User: The target is the YCII-related domain-containing protein from Basidiobolus meristosporus CBS 931.73.

Target sequence: MNCFRIRAISSVKSISRSATTKGFSSSSAAHKQYLVIAKDFIDAEAISRRLATREVHLDRCRELYKQNKILVVGALRSDDSDYGKMLGSCHIYEAKNVEEVKKIISQDPYIDARVWEDVKIIPLKLVDLSEDAQ

Starting minibinder sequence: SEREEILRSVKKLMDLLKKKLKKKFGEDNEDIDRRFGDMEKEYDRLKNSGSKKDRDRAIEEIMELLEELAEKYGFDDDQQEIMVQLFNRLEDLK

Modelled complex:
């Protein structure tokens, strides 16, 4: 999973101006973006808890994505090789305020499963670089 | 101990991979059962042998068995990640 990309997994598809225009007038004026950096627990079994919980976590992320509440989901790795260890998560949320983001995070399966030890929320301003935006 | 924690993590990851493969390729898949049976024998050797030579050999056998599974069944992203992290935990035991 690529942590340095705005769009998560699929091939590049710029949000079309027609789709963006519809969503822009109804949602973007009320919502802000937040970068979330989560650090995993470091005990030897933490990776087992993460991988056992990953399916439920990603299913929830997919639902949030369909609701336009999360934009990017990624794992933080120790290095960029194919065999990098997992150290945490990098998410970008879209919400009205930070309190909504805190609520979304508190309900993440990785909290109760003791995968995420520390979570930082950083306000973010995304720039639309599509050729038809601006 | 840290070693015992790592061994438990290896076992849990092996069990998780078996469950996901059987869900995808059949709960009664005898080939998967046989391959994991072989892997579990090597895990027992890894856990119980006092000889570093025997433990390192067991690690290599588990890694080979995982690679053979991946080649035979063509792991999806989730299964591939479990295998990668199994390799990492096994390397930590060397």
């Amino acid at each position: 999973m690529n942590c340095f990309r705005i769009r998560a997994i699929s091939s590049v598809k710029s949000i079309s101006r027609s789709a963006t225009t519809k969503g822009f007038s109804s949602s973007s004026a009320a919502h802000k973006q937040y970068l979330v950096i989560a650090k995993d627990f470091i005990d030897a079994e933490a990776i087992s808890r993460r991988l056992a919980t990953r399916e439920v976590h990603l299913d929830r992320c997919r639902e949030l994505y369909k609701q336009n509440k999360i934009l990017v989901v990624g794992a933080l790795r120790s290095d960029d090789s194919d065999y990098g260890k997992m150290l945490g998560s990098c998410h970008i949320y879209e919400a009205k305020n930070v309190e909504e983001v805190k609520k979304i995070i508190s309900q993440d399966p990785y909290i109760d499963a003791r995968v995420w030890e520390d979570v930082k929320i950083i306000p973010l301003k995304l720039v639309d670089l599509s050729e038809d935006a601006q | 101990s840290e070693r015992e924690e790592i061994l438990r993590s290896v076992k849990k990851l092996m069990d998780l991979l078996k469950k996901k493969l059987k869900k995808k390729f059949g709960e009664d898949n005898e080939d998967i059962d046989r391959r994991f049976g072989d892997m579990e024998k090597e895990y027992d050797r890894l856990k119980n042998s006092g000889s570093k030579k025997d433990r390192d050999r067991a690690i290599e056998e588990i890694m080979e068995l995982l690679e053979e599974l991946a080649e035979k069944y063509g792991f999806d992203d989730d299964q591939q990640e479990i295998m990668v992290q199994l390799f990492n935990r096994l390397e930590d035991l060397k």

All structures and binding effects here are computed estimates, untested by experiment.

Is the binder mutation Q85F predicted to weaken binding?

Reply: Yes, severely. Q85, in the binder's fourth helix, lies against the target's I47 and L51 and hydrogen-bonds to the backbone of target G84. Phenylalanine is bulkier and cannot make that bond. The mutant has no reliable modelled placement, so the cause is uncertain. The starting design remains the parent sequence.

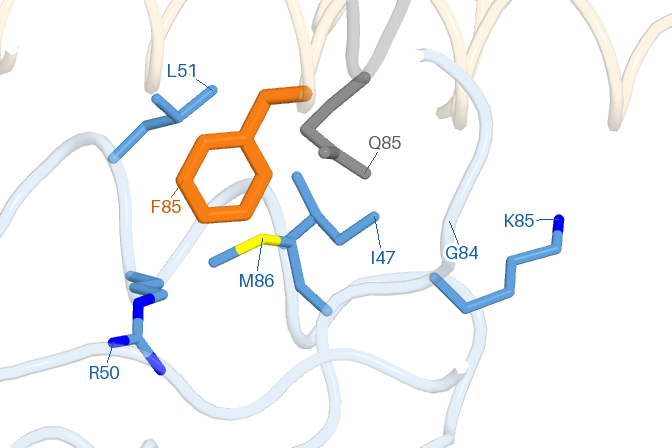
Q85F near target I47, L51 and G84, with the old side chain gray, the new one orange and target residues blue. Throughout, dashed lines are the polar contacts of just the one model drawn; the text counts only contacts that most of the models share.

User: True or false: with D78Y, the binder is predicted to bind less well than the parent sequence.

Reply: False; it is predicted to bind better. D78, in helix 4, forms a salt bridge with target R54. Tyrosine instead rests against R54 and E55 and hydrogen-bonds to the target's L51 backbone. Binder D77 loses its salt bridge to R54 and binder I82 its contact with L51, but the ring's broad surface apparently outweighs these losses. D78Y joins the parent sequence.

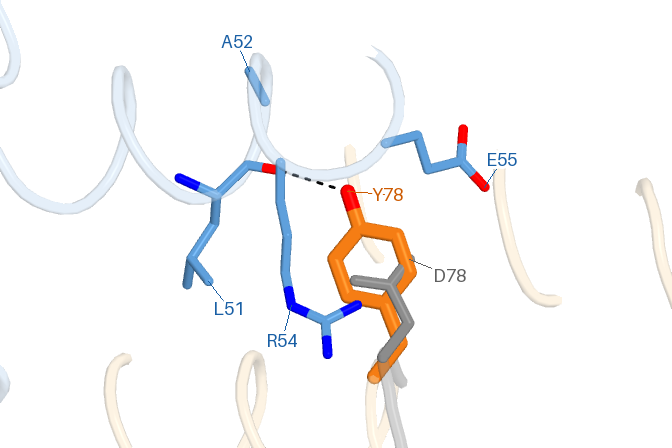
D78Y beside target L51, R54 and E55.

User: Characterise the effect of L16A on binding.

Reply: Very unfavourable: predicted binding drops sharply. L16, in helix 1, covers the target's nonpolar L51 and A52. Alanine makes no lasting target contact, probably because it is too short, and binder Q85 also loses its hydrogen bond to G84. Leucine stays.

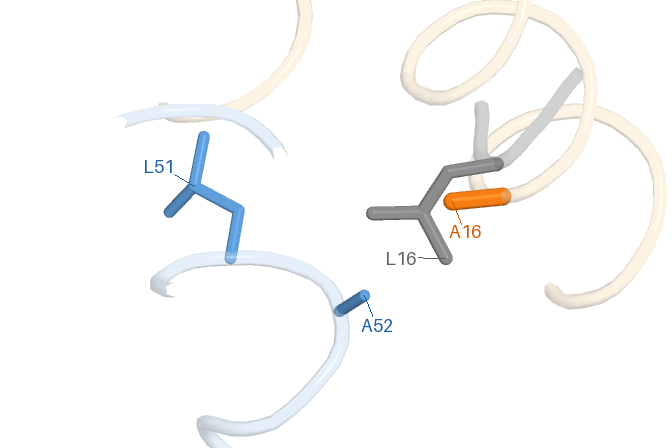
L16A opposite target L51 and A52.

User: Does D77E weaken binding?

Reply: No, predicted binding looks unaffected. In the current parent sequence, D77 in helix 4 has no consistent contact with the target. Glutamate carries the same charge farther out but only grazes target R54. The mutation is not kept.

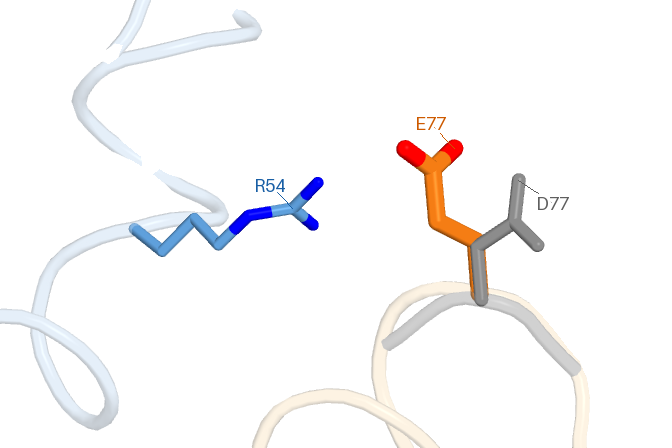
D77E near target R54.

User: True or false: Y78F lowers predicted binding.

Reply: False; the binder is expected to bind just as well. Removing the hydroxyl ends the hydrogen bond to the target's L51 backbone and the contact with E55, but the ring sits against L51 and R54. This suggests the ring matters more than the bond. With nothing gained, Y78 remains.

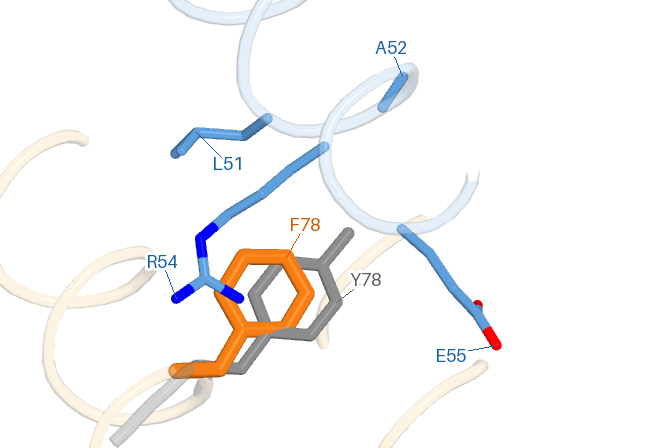
Y78F alongside target L51, R54 and E55.

User: How would you characterise the effect of L13Y?

Reply: Strongly unfavourable: predicted binding suffers badly. L13, in helix 1, nestles against target S48 and L51. The larger, more rigid tyrosine may not fit there, although the modelled complex is too uncertain to show its contacts. The parent sequence keeps L13.

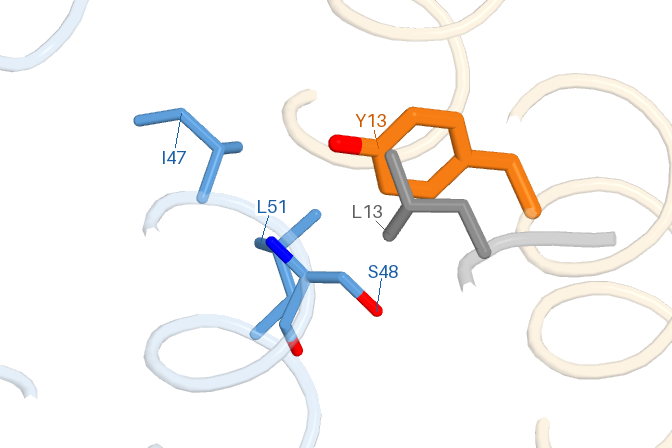
L13Y near target I47, S48 and L51.

User: Does Y78K weaken binding?

Reply: Yes, predicted binding is much weaker. Tyrosine's contacts with target L51, R54 and E55 shrink to a faint touch on R54. Lysine lacks the flat surface shared by tyrosine and phenylalanine, and its positive charge is probably unwelcome beside an arginine. It is set aside.

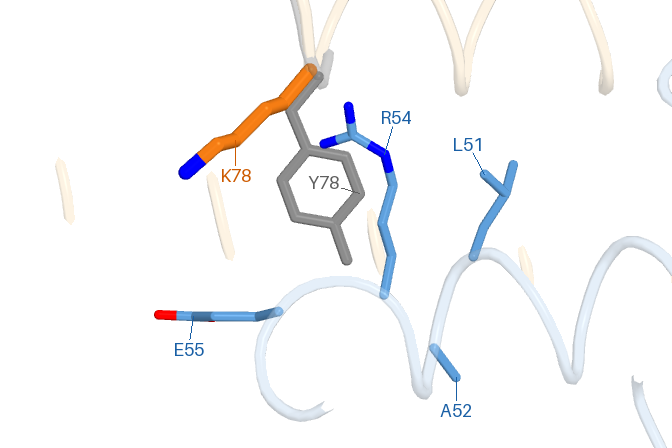
Y78K with target L51, R54 and E55.

User: True or false: with L16Q, the binder no longer matches the parent sequence in predicted binding.

Reply: True, it is expected to bind far less well. Glutamine still meets target A52 and adds a hydrogen bond to the S48 backbone, but leaves L51. Binder Q85 and N88 lose their bonds to the target's G84 and Y83 backbone, and Y78 loses contact with E55. A polar amide seems a poor substitute for leucine on this nonpolar patch, and L16 is retained.

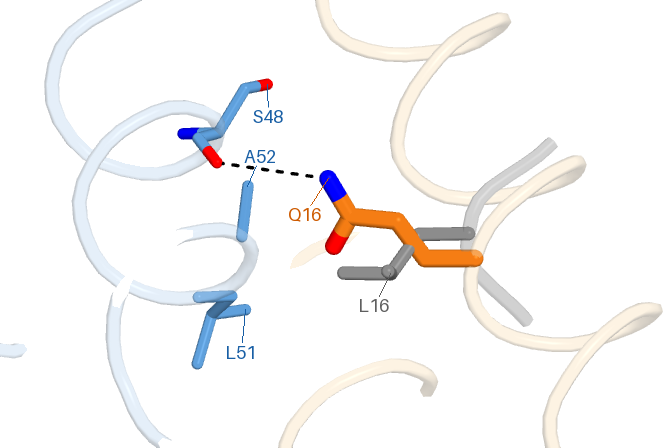
L16Q facing target S48, L51 and A52.

User: Characterise the effect of E5S.

Reply: Favourable: predicted binding improves. E5, early in helix 1, only brushes target D43, A44 and E45, and serine only brushes A44 and E45. Binder Y78 also loses its contact with E55, so the contacts do not explain the gain. Removing a negative charge near the acidic D43 and E45 may ease repulsion. E5S is carried forward alongside D78Y.

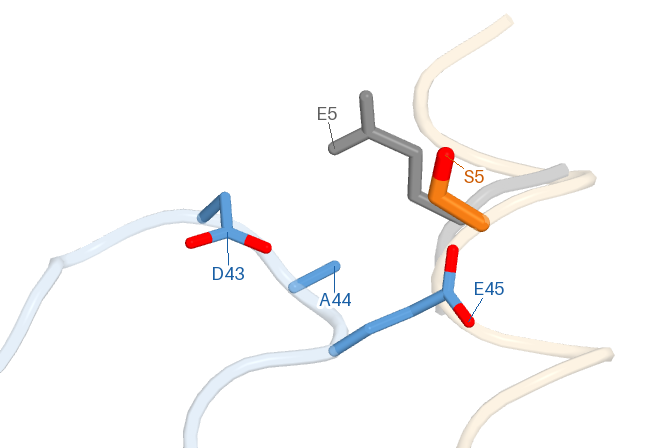
E5S near target D43, A44 and E45.

User: Does L16F weaken binding?

Reply: Yes, by a wide margin in the predictions. Phenylalanine contacts target L51 and A52 just as leucine does, and binder S9 even gains hydrogen bonding to S48, so the contacts alone do not account for the loss. Taken with alanine and glutamine, it suggests that this site needs leucine's size and shape as well as its nonpolar character. L16 stays.

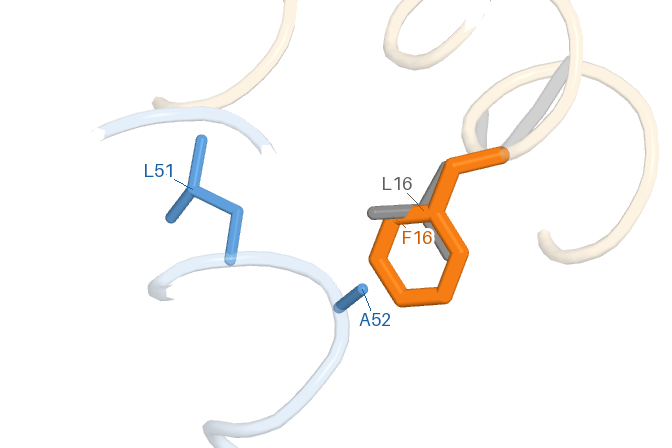
L16F against target L51 and A52.

User: True or false: N88L reduces predicted binding.

Reply: True, the binder is expected to bind less well. N88, in helix 4, hydrogen-bonds to the backbone of target Y83 and leans on K85, both in a loop. Leucine cannot form that bond and hardly reaches either residue, while binder Q85 loses its bond to G84. The loop's backbone appears to favour a polar partner, so N88 is kept.

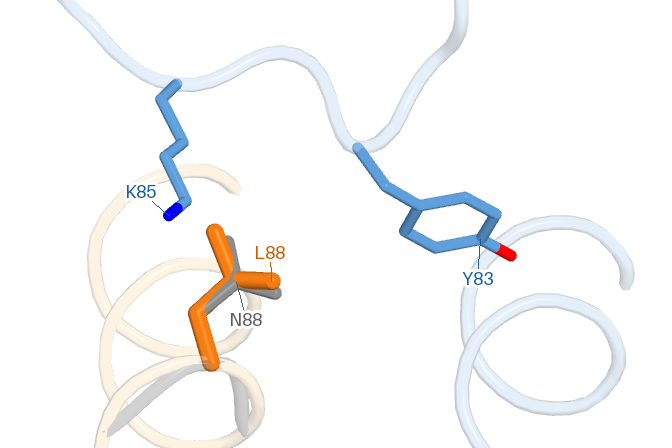
N88L by target Y83 and K85, with the old binder overlaid on the new pose.

User: What is the effect of Q85W on binding?

Reply: Very unfavourable: predicted binding falls steeply. Tryptophan keeps contact with target I47 and L51 and reaches K85, while binder E81 meets L51 and S9 gains hydrogen bonding to S48. However, the bonds from position 85 to G84 and from N88 to Y83 disappear. The large ring may disturb the fit against the target loop. It is not adopted.

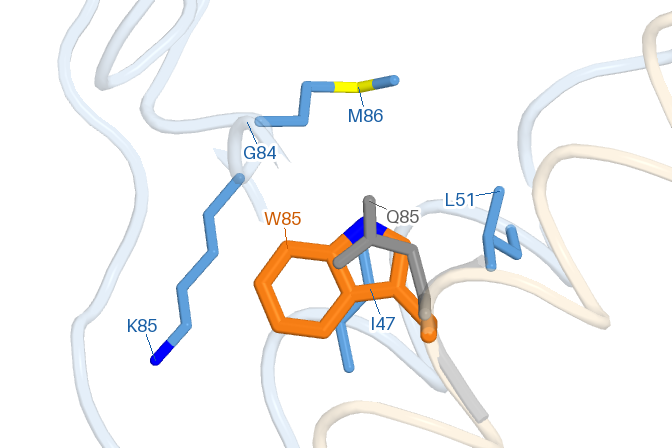
Q85W among target I47, L51, G84 and K85.

User: Does Q85L weaken binding?

Reply: Yes, the predicted loss is large, and the complex cannot be modelled with confidence. Leucine is close to glutamine in size and might suit target I47 and L51, but it has no polar group for the G84 backbone. Excess bulk is therefore unlikely to be the only issue at this position. Q85 remains.

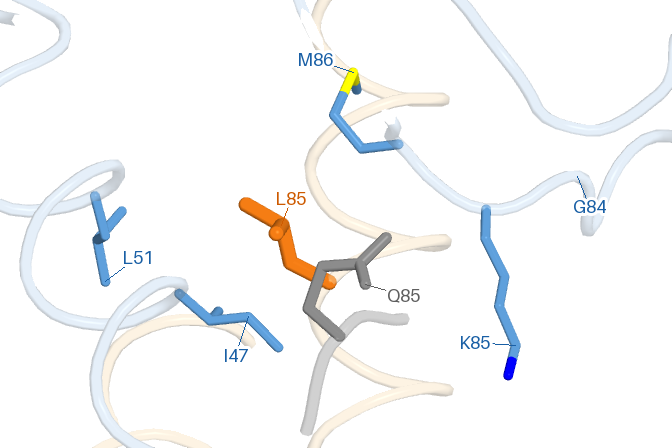
Q85L near target I47, L51 and G84.

User: True or false: V84I leaves the binder with weaker predicted binding.

Reply: False; it is expected to bind about as well. Binder V84, in helix 4, rests on target Y83, and isoleucine does the same. Both are branched and nonpolar, and the extra carbon finds no new partner. The parent sequence keeps valine.

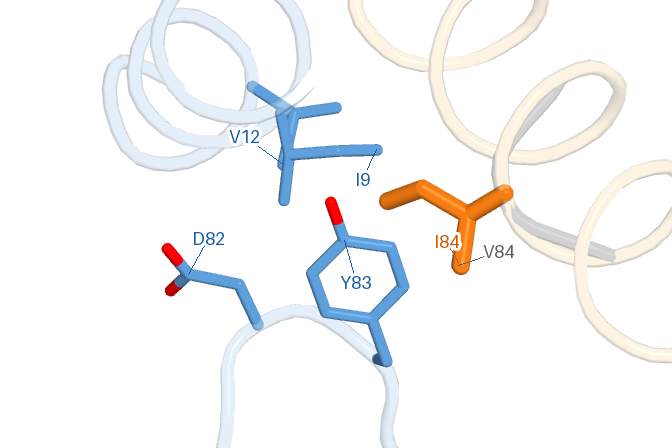
V84I beside target Y83, with the old binder overlaid on the new pose.

User: Characterise the effect of Q85R.

Reply: Strongly unfavourable: predicted binding suffers greatly. Arginine preserves the contacts with target I47 and L51 and even the hydrogen bond to G84, though binder N88 loses touch with target K85. That small change hardly explains the drop. Arginine's length, or its charge near K85, may be responsible. Across the variants, the site seems to need glutamine's combination of moderate size and neutral polarity, and Q85 stays.

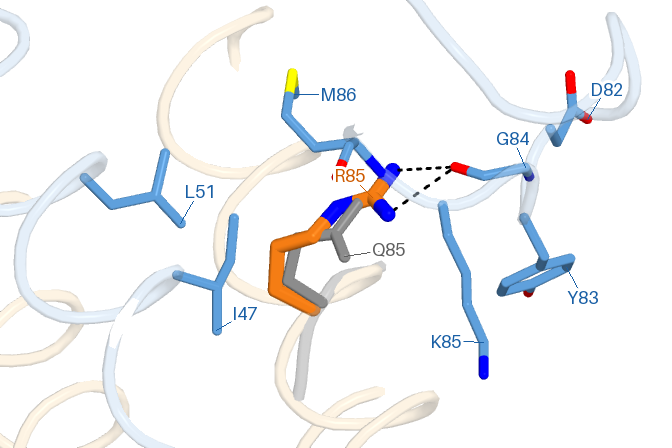
Q85R among target I47, L51, G84 and K85.

User: Does R8N weaken binding?

Reply: No, predicted binding is essentially unchanged. Binder R8, in helix 1, touches target E45 and forms a salt bridge with it. Asparagine keeps the contact without the charge pairing. The bridge appears dispensable, perhaps because binder K12 also pairs with E45. The mutation is not taken up.

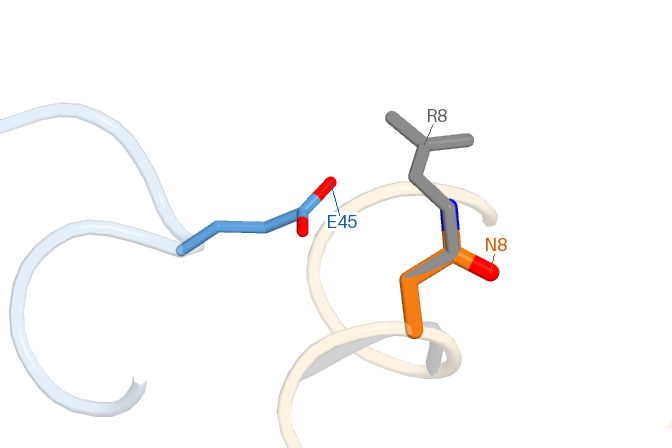
R8N next to target E45, with the old binder overlaid on the new pose.

User: True or false: with R89L, predicted binding falls below that of the parent sequence.

Reply: False; the binder is expected to bind better. R89, in helix 4, hydrogen-bonds to the target's A44 backbone and contacts I47, but also puts a positive charge close to target K85. Leucine gives up the bond and keeps the I47 contact, while binder S9 gains a hydrogen bond to S48. Less repulsion and a nonpolar partner for I47 plausibly explain the improvement. R89L is kept.

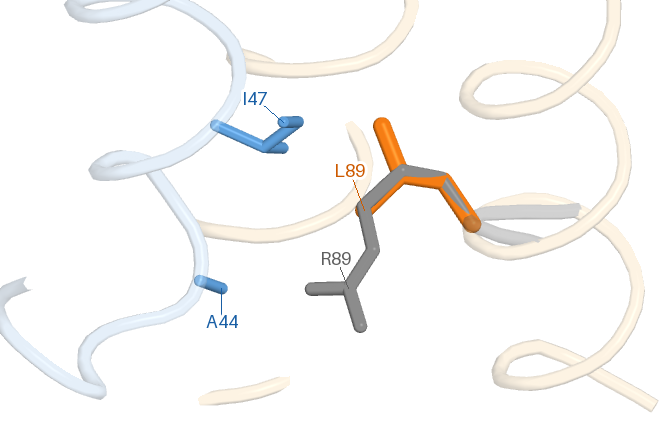
R89L near target A44 and I47, with the old binder overlaid on the new pose.

User: Which design comes out best overall?

Reply: The one carrying E5S+D78Y+R89L. It is predicted to bind far better than the starting design, with a confidently modelled interface.

Final sequence: SERESILRSVKKLMDLLKKKLKKKFGEDNEDIDRRFGDMEKEYDRLKNSGSKKDRDRAIEEIMELLEELAEKYGFDDYQQEIMVQLFNLLEDLK

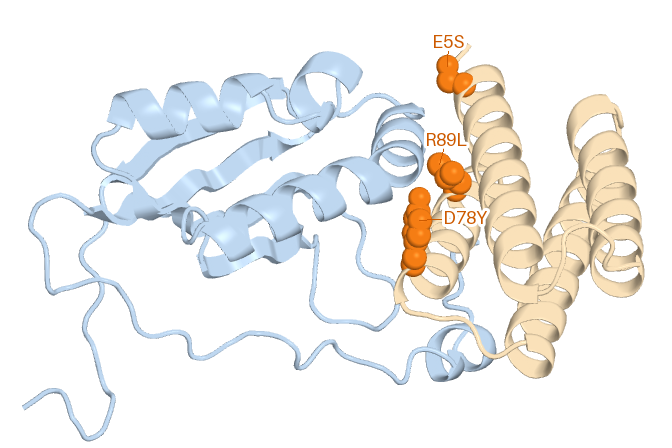
The final complex, with the target pale blue, the binder pale orange and side chains that differ from the start as orange spheres.

User: What does this target want from a binder?

Reply: The predictions favour a closely fitted cover over the target's I47, L51 and A52, supplied by binder helices 1 and 4. Leucine is preferred at binder positions 13, 16 and 89. Position 78 does best with an aromatic ring, tyrosine or phenylalanine, against target L51 and R54. The target's Y83–G84 backbone favours the neutral amides of binder Q85 and N88, while either valine or isoleucine serves at position 84. At position 5, serine is preferred to glutamate.

The final model also pairs binder K12, K20 and D92 with target E45, E55 and K85, respectively, and places binder M63, E67 and Q80 against the target's R5–V12 stretch. No step probes these positions, so their importance is unknown.

The predictions argue against aromatic bulk at binder positions 13, 16 and 85, a small or polar residue at 16, and leucine in place of the amides at 85 and 88. They also disfavour like charges close together, whether positive near target R54 and K85 or negative near D43 and E45. An extra hydrogen bond or salt bridge seems to count for less than a side chain whose shape and charge suit its site.